User: What chemical problem does this site pose? The target is a surface-adhesin protein E-like domain-containing protein from Nitrosomonadaceae, and the binder is a nanobody.

Target: MYRIILMALLTGISSHSMAELVEIGSDKSITIYADPATIQRIGSKVIMSEMGDFKSTNATGGKSFLSMRKQQEYECKDKQMRTLRINLYSGNMGRGELVHTDHQSRNWEPVSPGSYGDFLWRTACKKP

Starting nanobody: EVQLVESGGGLVQAGGSLRLSCVASGITFLSKKMAWYRQPPGNERDWVATILGSNTYYADSVKGRFTVSRDNAKNTLYLQMNSLEPEDTATYYCWDKLRGIWGQGTLVTVSS

A model of the two together, with the target as the first chain:
Amino acid sequence: MYRIILMALLTGISSHSMAELVEIGSDKSITIYADPATIQRIGSKVIMSEMGDFKSTNATGGKSFLSMRKQQEYECKDKQMRTLRINLYSGNMGRGELVHTDHQSRNWEPVSPGSYGDFLWRTACKKP
Amino acid sequence: EVQLVESGGGLVQAGGSLRLSCVASGITFLSKKMAWYRQPPGNERDWVATILGSNTYYADSVKGRFTVSRDNAKNTLYLQMNSLEPEDTATYYCWDKLRGIWGQGTLVTVSS
């Protein structure tokens, strides 16, 4: 995964990601996009990334960020999810520098009805 | 900068209660979607509870004993923990699910 992203580092990754993103929802703080091109199916489980694009600057550890790419795993049989990785970027839509990476191992949680996660789960698991 | 700071952990006897707080700074208001996770020694971080707006959700192991709530005026998320058991011993983390930011954690030890 990282090697492919690094080999396309200058412009291709950003252009490809933006062209294939599907808007899930938006509020005053953030717009959430699904990235169906990243779908990997493993039995009843699906890995799919999402992009969170912030409408105002946030900061952590003294560094500013404007977007977030989450790699999520979805259980399609029991409607559960967990976050595998989070990357924070200094620019909108994954542009600029990678300012933070979270690799924390997390156990499963239920998908909250009516949330962005519910729509993302439906997208990943091909449900209405 | 956005920071989450947990507090209220400590040593408590089985059957006791604790109230954890998570104070957010560097933002105008708490994210609509906040969660508590816990990490028992040597284990993964397990989901405990989520608050989404006014709706709350709980892991089966804590349902009926723990209550998540928020005070938006104080930018604070709470976890009320009642009827504590030794199996509840863990470091408890506040999680901003919208921004992808964790707090530093607060240790809860439940003794028999």
């Amino acid at each position: 995964m990282y090697r492919i992203i690094l080999m396309a580092l200058l412009t291709g990754i950003s252009s490809h990601s933006m062209a294939e993103l599907v808007e899930i929802g938006s509020d005053k703080s953030i717009t959430i996009y699904a990235d169906p091109a990243t779908i990997q199916r493993i039995g009843s489980k699906v890995i799919m990334s999402e992009m969170g694009d912030f409408k105002s600057t946030n900061a952590t550890g003294g560094k500013s960020f404007l977007s977030m790419r989450k790699q999520q795993e979805y259980e399609c049989k029991d409607k559960q999810m967990r976050t595998l990785r989070i990357n924070l970027y200094s620019g909108n839509m994954g542009r600029g520098e990678l300012v933070h990476t979270d690799h924390q191992s997390r156990n499963w949680e239920p998908v909250s009805p009516g949330s962005y996660g519910d729509f993302l789960w439906r997208t990943a698991c091909k449900k209405p | 900068e956005v920071q989450l700071v947990e507090s209220g952990g400590g040593l408590v006897q089985a059957g006791g209660s604790l109230r954890l707080s998570c104070v957010a700074s560097g933002i105008t208001f708490l994210s609509k979607k906040m969660a508590w996770y816990r990490q028992p020694p040597g284990n993964e971080r397990d989901w405990v509870a989520t608050i989404l707006g006014s709706n709350t959700y709980y892991a089966d192991s804590v349902k009926g004993r723990f209550t998540v709530s928020r005070d938006n005026a104080k930018n604070t998320l709470y976890l009320q923990m009642n009827s504590l058991e030794p199996e509840d011993t863990a470091t408890y983390y506040c999680w901003d699910k919208l921004r992808g930011i964790w707090g530093q954690g607060t240790l809860v030890t439940v003794s028999s």

Reply: The binder must cover greasy side chains on the target's strands while satisfying the polar and charged groups on neighbouring loops. Every structure and binding verdict here comes from computation, not measurement. Numbering is sequential along each chain.

User: Is the predicted effect of K33E with Y57K on affinity positive, negative, or null?

Reply: Strongly positive, so this candidate becomes the incumbent. In CDR1, Lys33 only grazes target Ser115, whereas Glu33 hydrogen-bonds to Ser112, despite the like charge of target Glu109 nearby. In CDR2, Tyr57 rests on target Ser112 and Pro113, while Lys57 lies against Pro110. The new bond may help, but the credit cannot be divided.

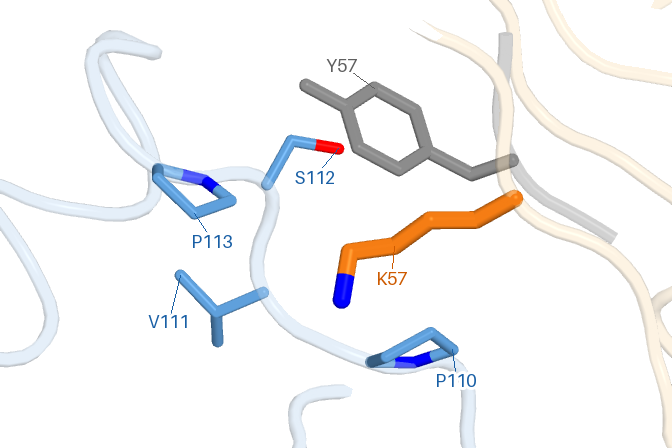
Y57K beside target Pro110, Ser112 and Pro113, with the old side chain gray, the new one orange and the target blue. Throughout, dashed lines are the polar contacts of just the one model drawn; the text goes by what most predictions agree on, which may be fewer bonds.

User: Should I prioritize E33Y with R99W?

Reply: No, predicted binding falls sharply. Glu33 bonds to target Ser112 and CDR3's Arg99 leans on target Phe54, but with two bulky rings there, no reliable pose emerges.

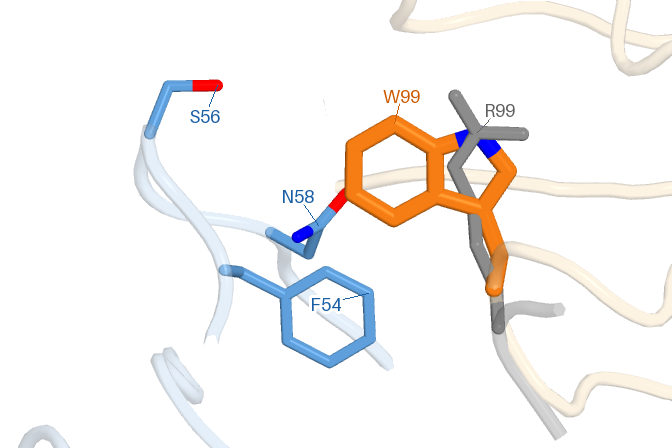
R99W overlaid on the incumbent's pose, near target Phe54 and Asn58.

User: Is complex formation favoured or disfavoured by T50A with K97R?

Reply: Neither, as modelled, so the incumbent stays. Ala50 gives up only faint CDR2 contacts. In CDR3, Arg97 keeps Lys97's salt bridge to target Glu109 and backbone hydrogen bond to Lys70, suggesting that either cation serves.

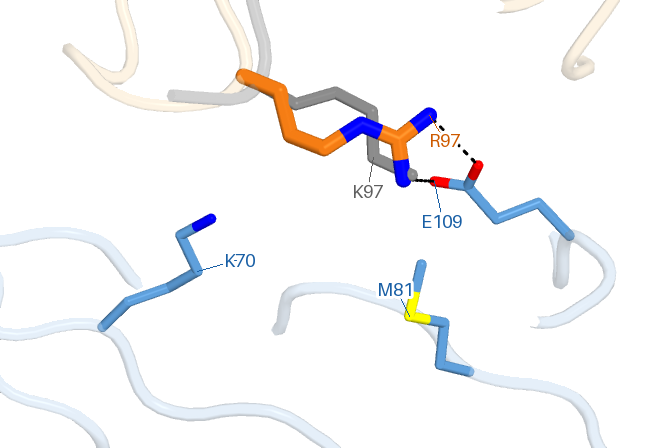
K97R with target Lys70, Met81 and Glu109.

User: If we make L52Y and L98K, do we lose affinity?

Reply: No, a gain is predicted, and both carry forward. In CDR2, Leu52 touches target Ser115; Tyr52 covers Ser112, Gly114 and Ser115 and hydrogen-bonds to the Gly114 backbone. In CDR3, Leu98 contacts target Ile30 and Tyr116; Lys98 keeps Ile30, adding a salt bridge to Asp27 and a hydrogen bond to Ser29. Both seem to combine packing with a well-placed polar tip.

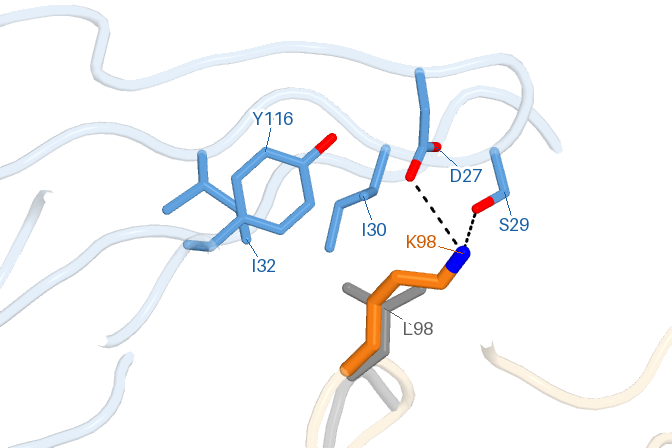
L98K among target Asp27, Ser29, Ile30 and Tyr116.

User: What is the expected effect of Y52T with K97M?

Reply: Strongly negative, with no dependable pose. Threonine probably cannot span Tyr52's stretch of target loop, and neutral methionine cannot replace Lys97's salt bridge to target Glu109.

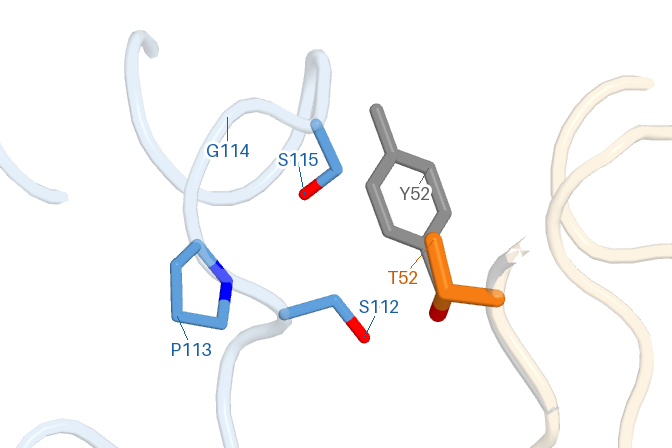
Y52T overlaid on the incumbent's pose, beside target Ser112 to Ser115.

User: Do K32S and I101W deserve priority?

Reply: Yes, predicted binding rises, making this the incumbent. CDR1 position 32 has no stable contact before or after. In CDR3, Ile101 merely brushes target Thr60, while Trp101 settles against Phe54 and Asn58. Its broad ring is the likelier contributor, though neither edit appears alone.

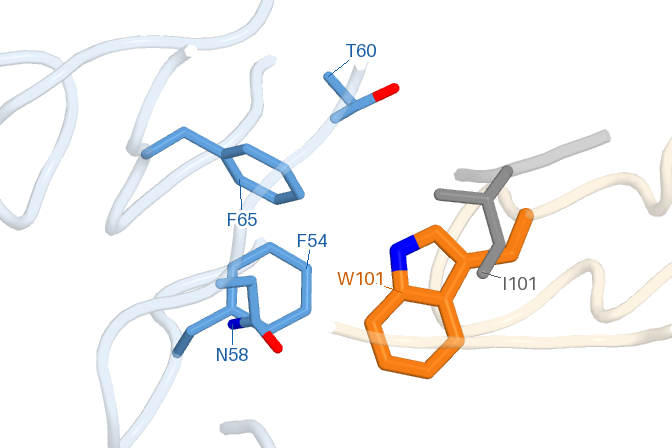
I101W near target Phe54, Asn58 and Thr60.

User: Do Y52H and K97P favour the complex?

Reply: They heavily disfavour it in the prediction, leaving the pose uncertain. Histidine is shorter than Tyr52, which reaches target Gly114. Proline removes the charge Lys97 offers target Glu109 and may distort the backbone that bonds to Lys70.

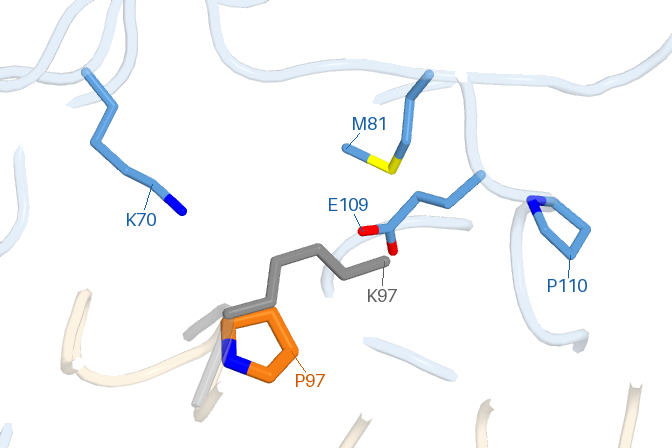
K97P overlaid on the incumbent's pose, near target Lys70, Met81 and Glu109.

User: Would Y52W with W101V cost affinity?

Reply: Yes, predicted affinity falls steeply. Trp52 still packs on target Ser112, but trades Tyr52's Gly114 and Ser115 contacts for Pro113, bonding to that backbone instead. Val101 loses Trp101's hold on target Phe54 and Asn58, probably for lack of reach.

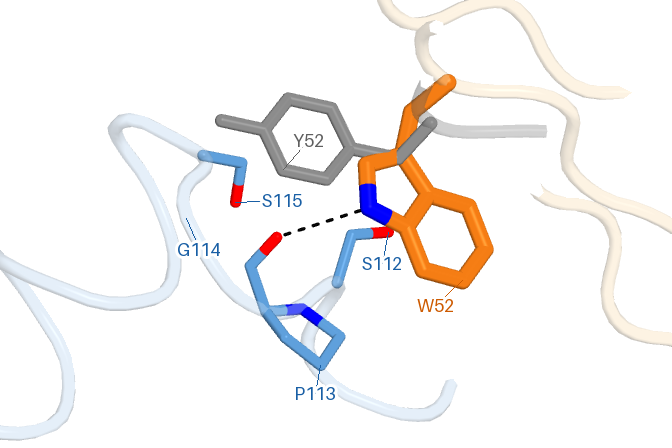
Y52W against target Ser112 to Ser115.

User: Is the effect of R99V with G100S positive or negative?

Reply: Negative, as computed. Arg99 touches target Ile30 and Phe54; Val99 keeps only Phe54. Next door, Gly100 skims target Met68 and Ile86, while Ser100 packs on both and hydrogen-bonds to Lys70. Binder Lys97 loses its own Lys70 bond, so the new contacts may displace useful ones.

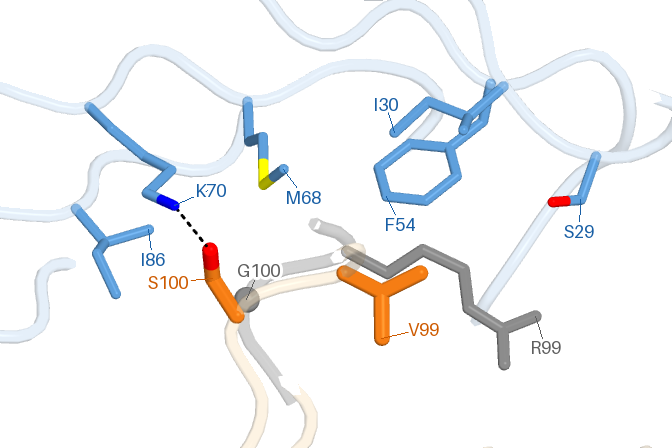
R99V and G100S with target Ile30, Phe54, Met68, Lys70 and Ile86.

User: Should I put E33Y with K98I high on my list?

Reply: No, expected binding drops a long way, and no convincing pose forms. Glu33's carboxylate, bonded to target Ser112, is gone, and isoleucine cannot reproduce Lys98's salt bridge to target Asp27. Either could be responsible.

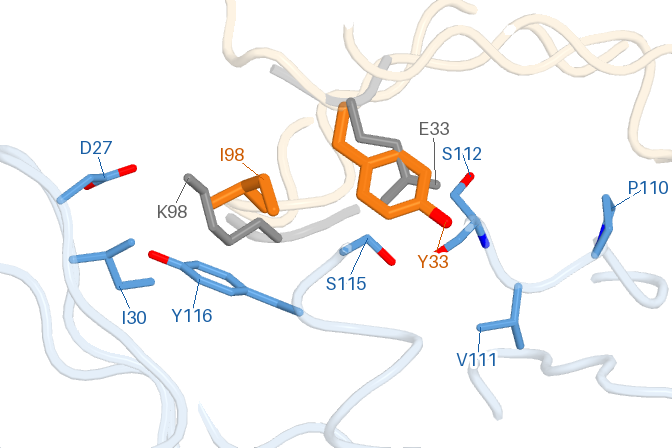
K98I and E33Y overlaid on the incumbent's pose, near target Asp27, Ile30 and Ser112.

User: Is association favoured by F29H with R99T?

Reply: It is strongly disfavoured in the model. CDR1's Phe29 hardly meets target Lys28, and His29 holds nothing steadily. Thr99 only brushes target Phe54 and Met68, where Arg99 lies firmly on Ile30 and Phe54, perhaps thanks to its longer chain.

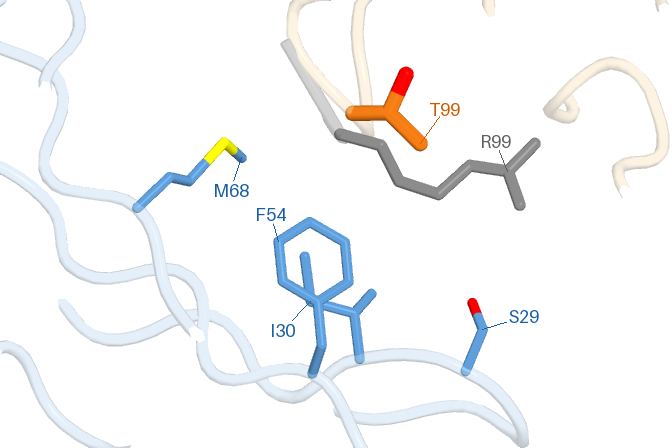
R99T near target Ile30, Phe54 and Met68.

User: Do we lose affinity with E33F and R99I?

Reply: Yes, the predicted loss is large, with no trustworthy pose. Phenylalanine cannot make Glu33's hydrogen bond to target Ser112, and isoleucine lacks the length Arg99 lays across target Ile30 and Phe54. Greasiness alone seems insufficient.

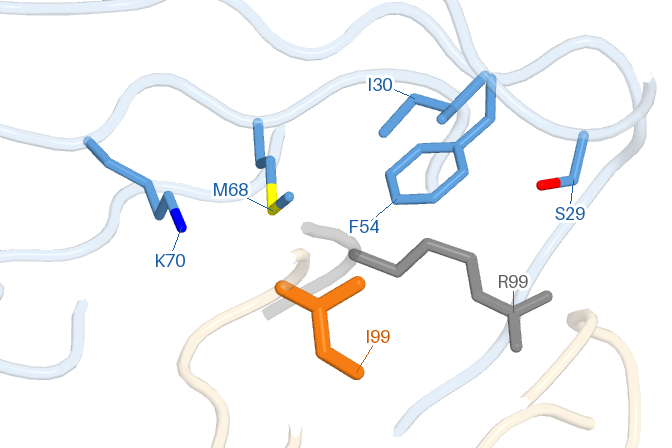
R99I beside target Ile30 and Phe54.

User: Which way do Y52R and W101T move affinity?

Reply: Sharply down, by prediction, and the pose is unresolved. Two rings disappear together: Tyr52 from the target's Ser112 to Ser115 loop, and Trp101 from target Phe54 and Asn58. Flexible arginine and small threonine are plausibly poor substitutes.

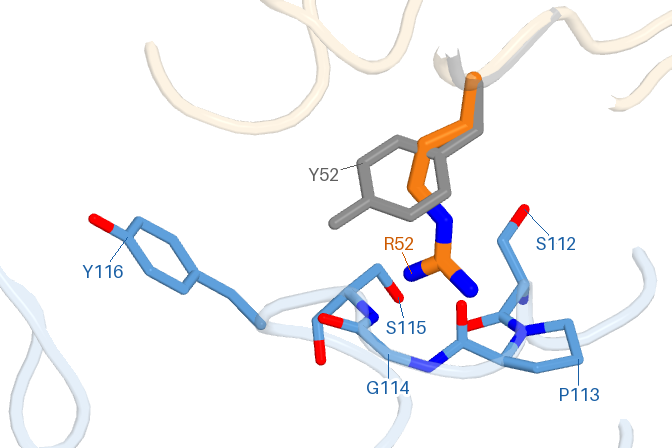
Y52R overlaid on the incumbent's pose, beside target Ser112 to Tyr116.

User: Is T50S with G100P worth prioritizing?

Reply: No, modelled binding falls. Thr50 and Gly100 scarcely engage the target, whereas Ser50 hydrogen-bonds to target Glu109 and Pro100 contacts Phe54, Phe65, Met68 and Leu88. Those gains don't explain the decline. Binder Glu33 loses its Ser112 bond, and CDR3 may need glycine's backbone freedom.

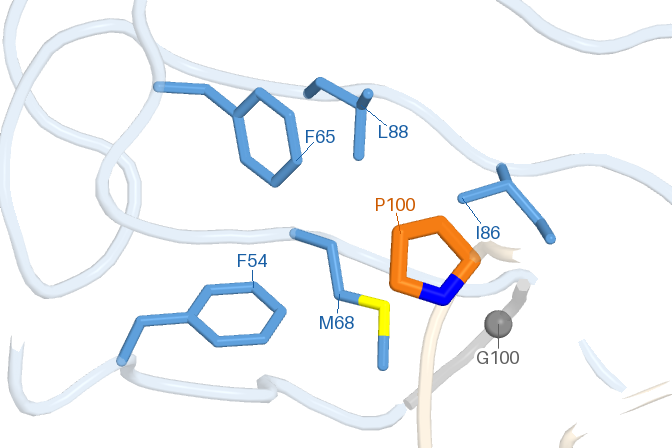
G100P among target Phe54, Phe65, Met68 and Leu88.

User: Do K98T and W101N favour or disfavour the complex?

Reply: They are predicted to disfavour it. Of Lys98's target partners, Asp27, Ile30, Ile32 and Tyr116, Thr98 retains only Tyr116. Asn101 loses Trp101's packing on target Phe54 and Asn58. Binder Arg99 takes over the Asp27 salt bridge, apparently without making up the loss.

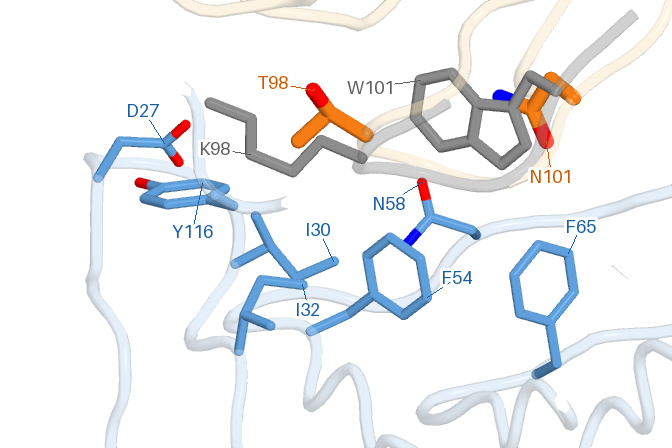
K98T and W101N with target Asp27, Ile30, Phe54, Asn58 and Tyr116.

User: If we make Y52F and R99G, does affinity suffer?

Reply: Yes, greatly in the prediction, and no credible pose remains. Phe52 lacks the hydroxyl that lets Tyr52's side chain bond to target Gly114, and Gly99 has no side chain to replace Arg99 on target Ile30 and Phe54.

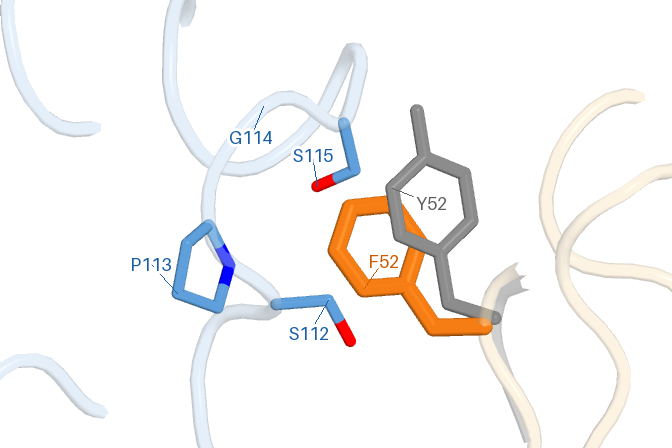
Y52F overlaid on the incumbent's pose, beside target Ser112 to Ser115.

User: Which design comes out best, and what does this target want?

Reply: The sixth candidate, carrying K32S, K33E, L52Y, Y57K, L98K and I101W. It has a confident modelled interface and is predicted to bind far better than the start.

Final nanobody: EVQLVESGGGLVQAGGSLRLSCVASGITFLSSEMAWYRQPPGNERDWVATIYGSNTKYADSVKGRFTVSRDNAKNTLYLQMNSLEPEDTATYYCWDKKRGWWGQGTLVTVSS

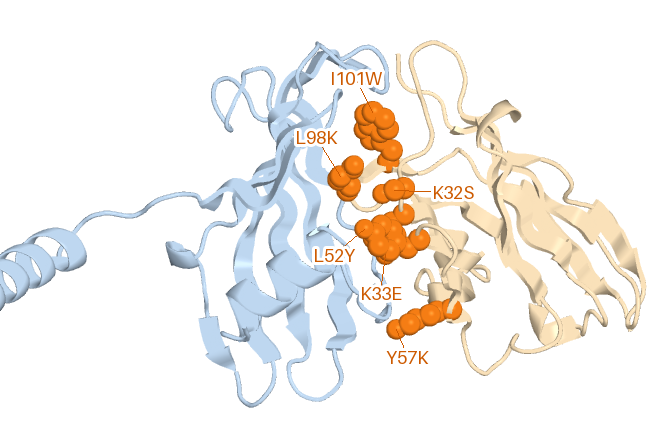
The whole final complex, target pale blue and binder pale orange, with side chains that differ from the start as orange spheres.

Since edits come in pairs, individual preferences are inferences. In CDR3, the predictions favor a cation at 97 for target Glu109, Lys98 for Asp27 and Ile30, a long Arg99 across Ile30 and Phe54, glycine at 100, and Trp101 against Phe54 and Asn58. Along the target's Pro110 to Ser115 loop, they favor binder Glu33 and Tyr52 as hydrogen-bond partners, with Lys57 alongside. Framework Tyr37, Arg45 and Asp46, never edited, bond to target Glu109, Gln104 and Asn107 respectively.

The predictions argue against aromatics at 33, uncharged residues at 97 or 98, replacing Tyr52 or Arg99, shrinking Trp101, and filling position 100 merely to add contacts.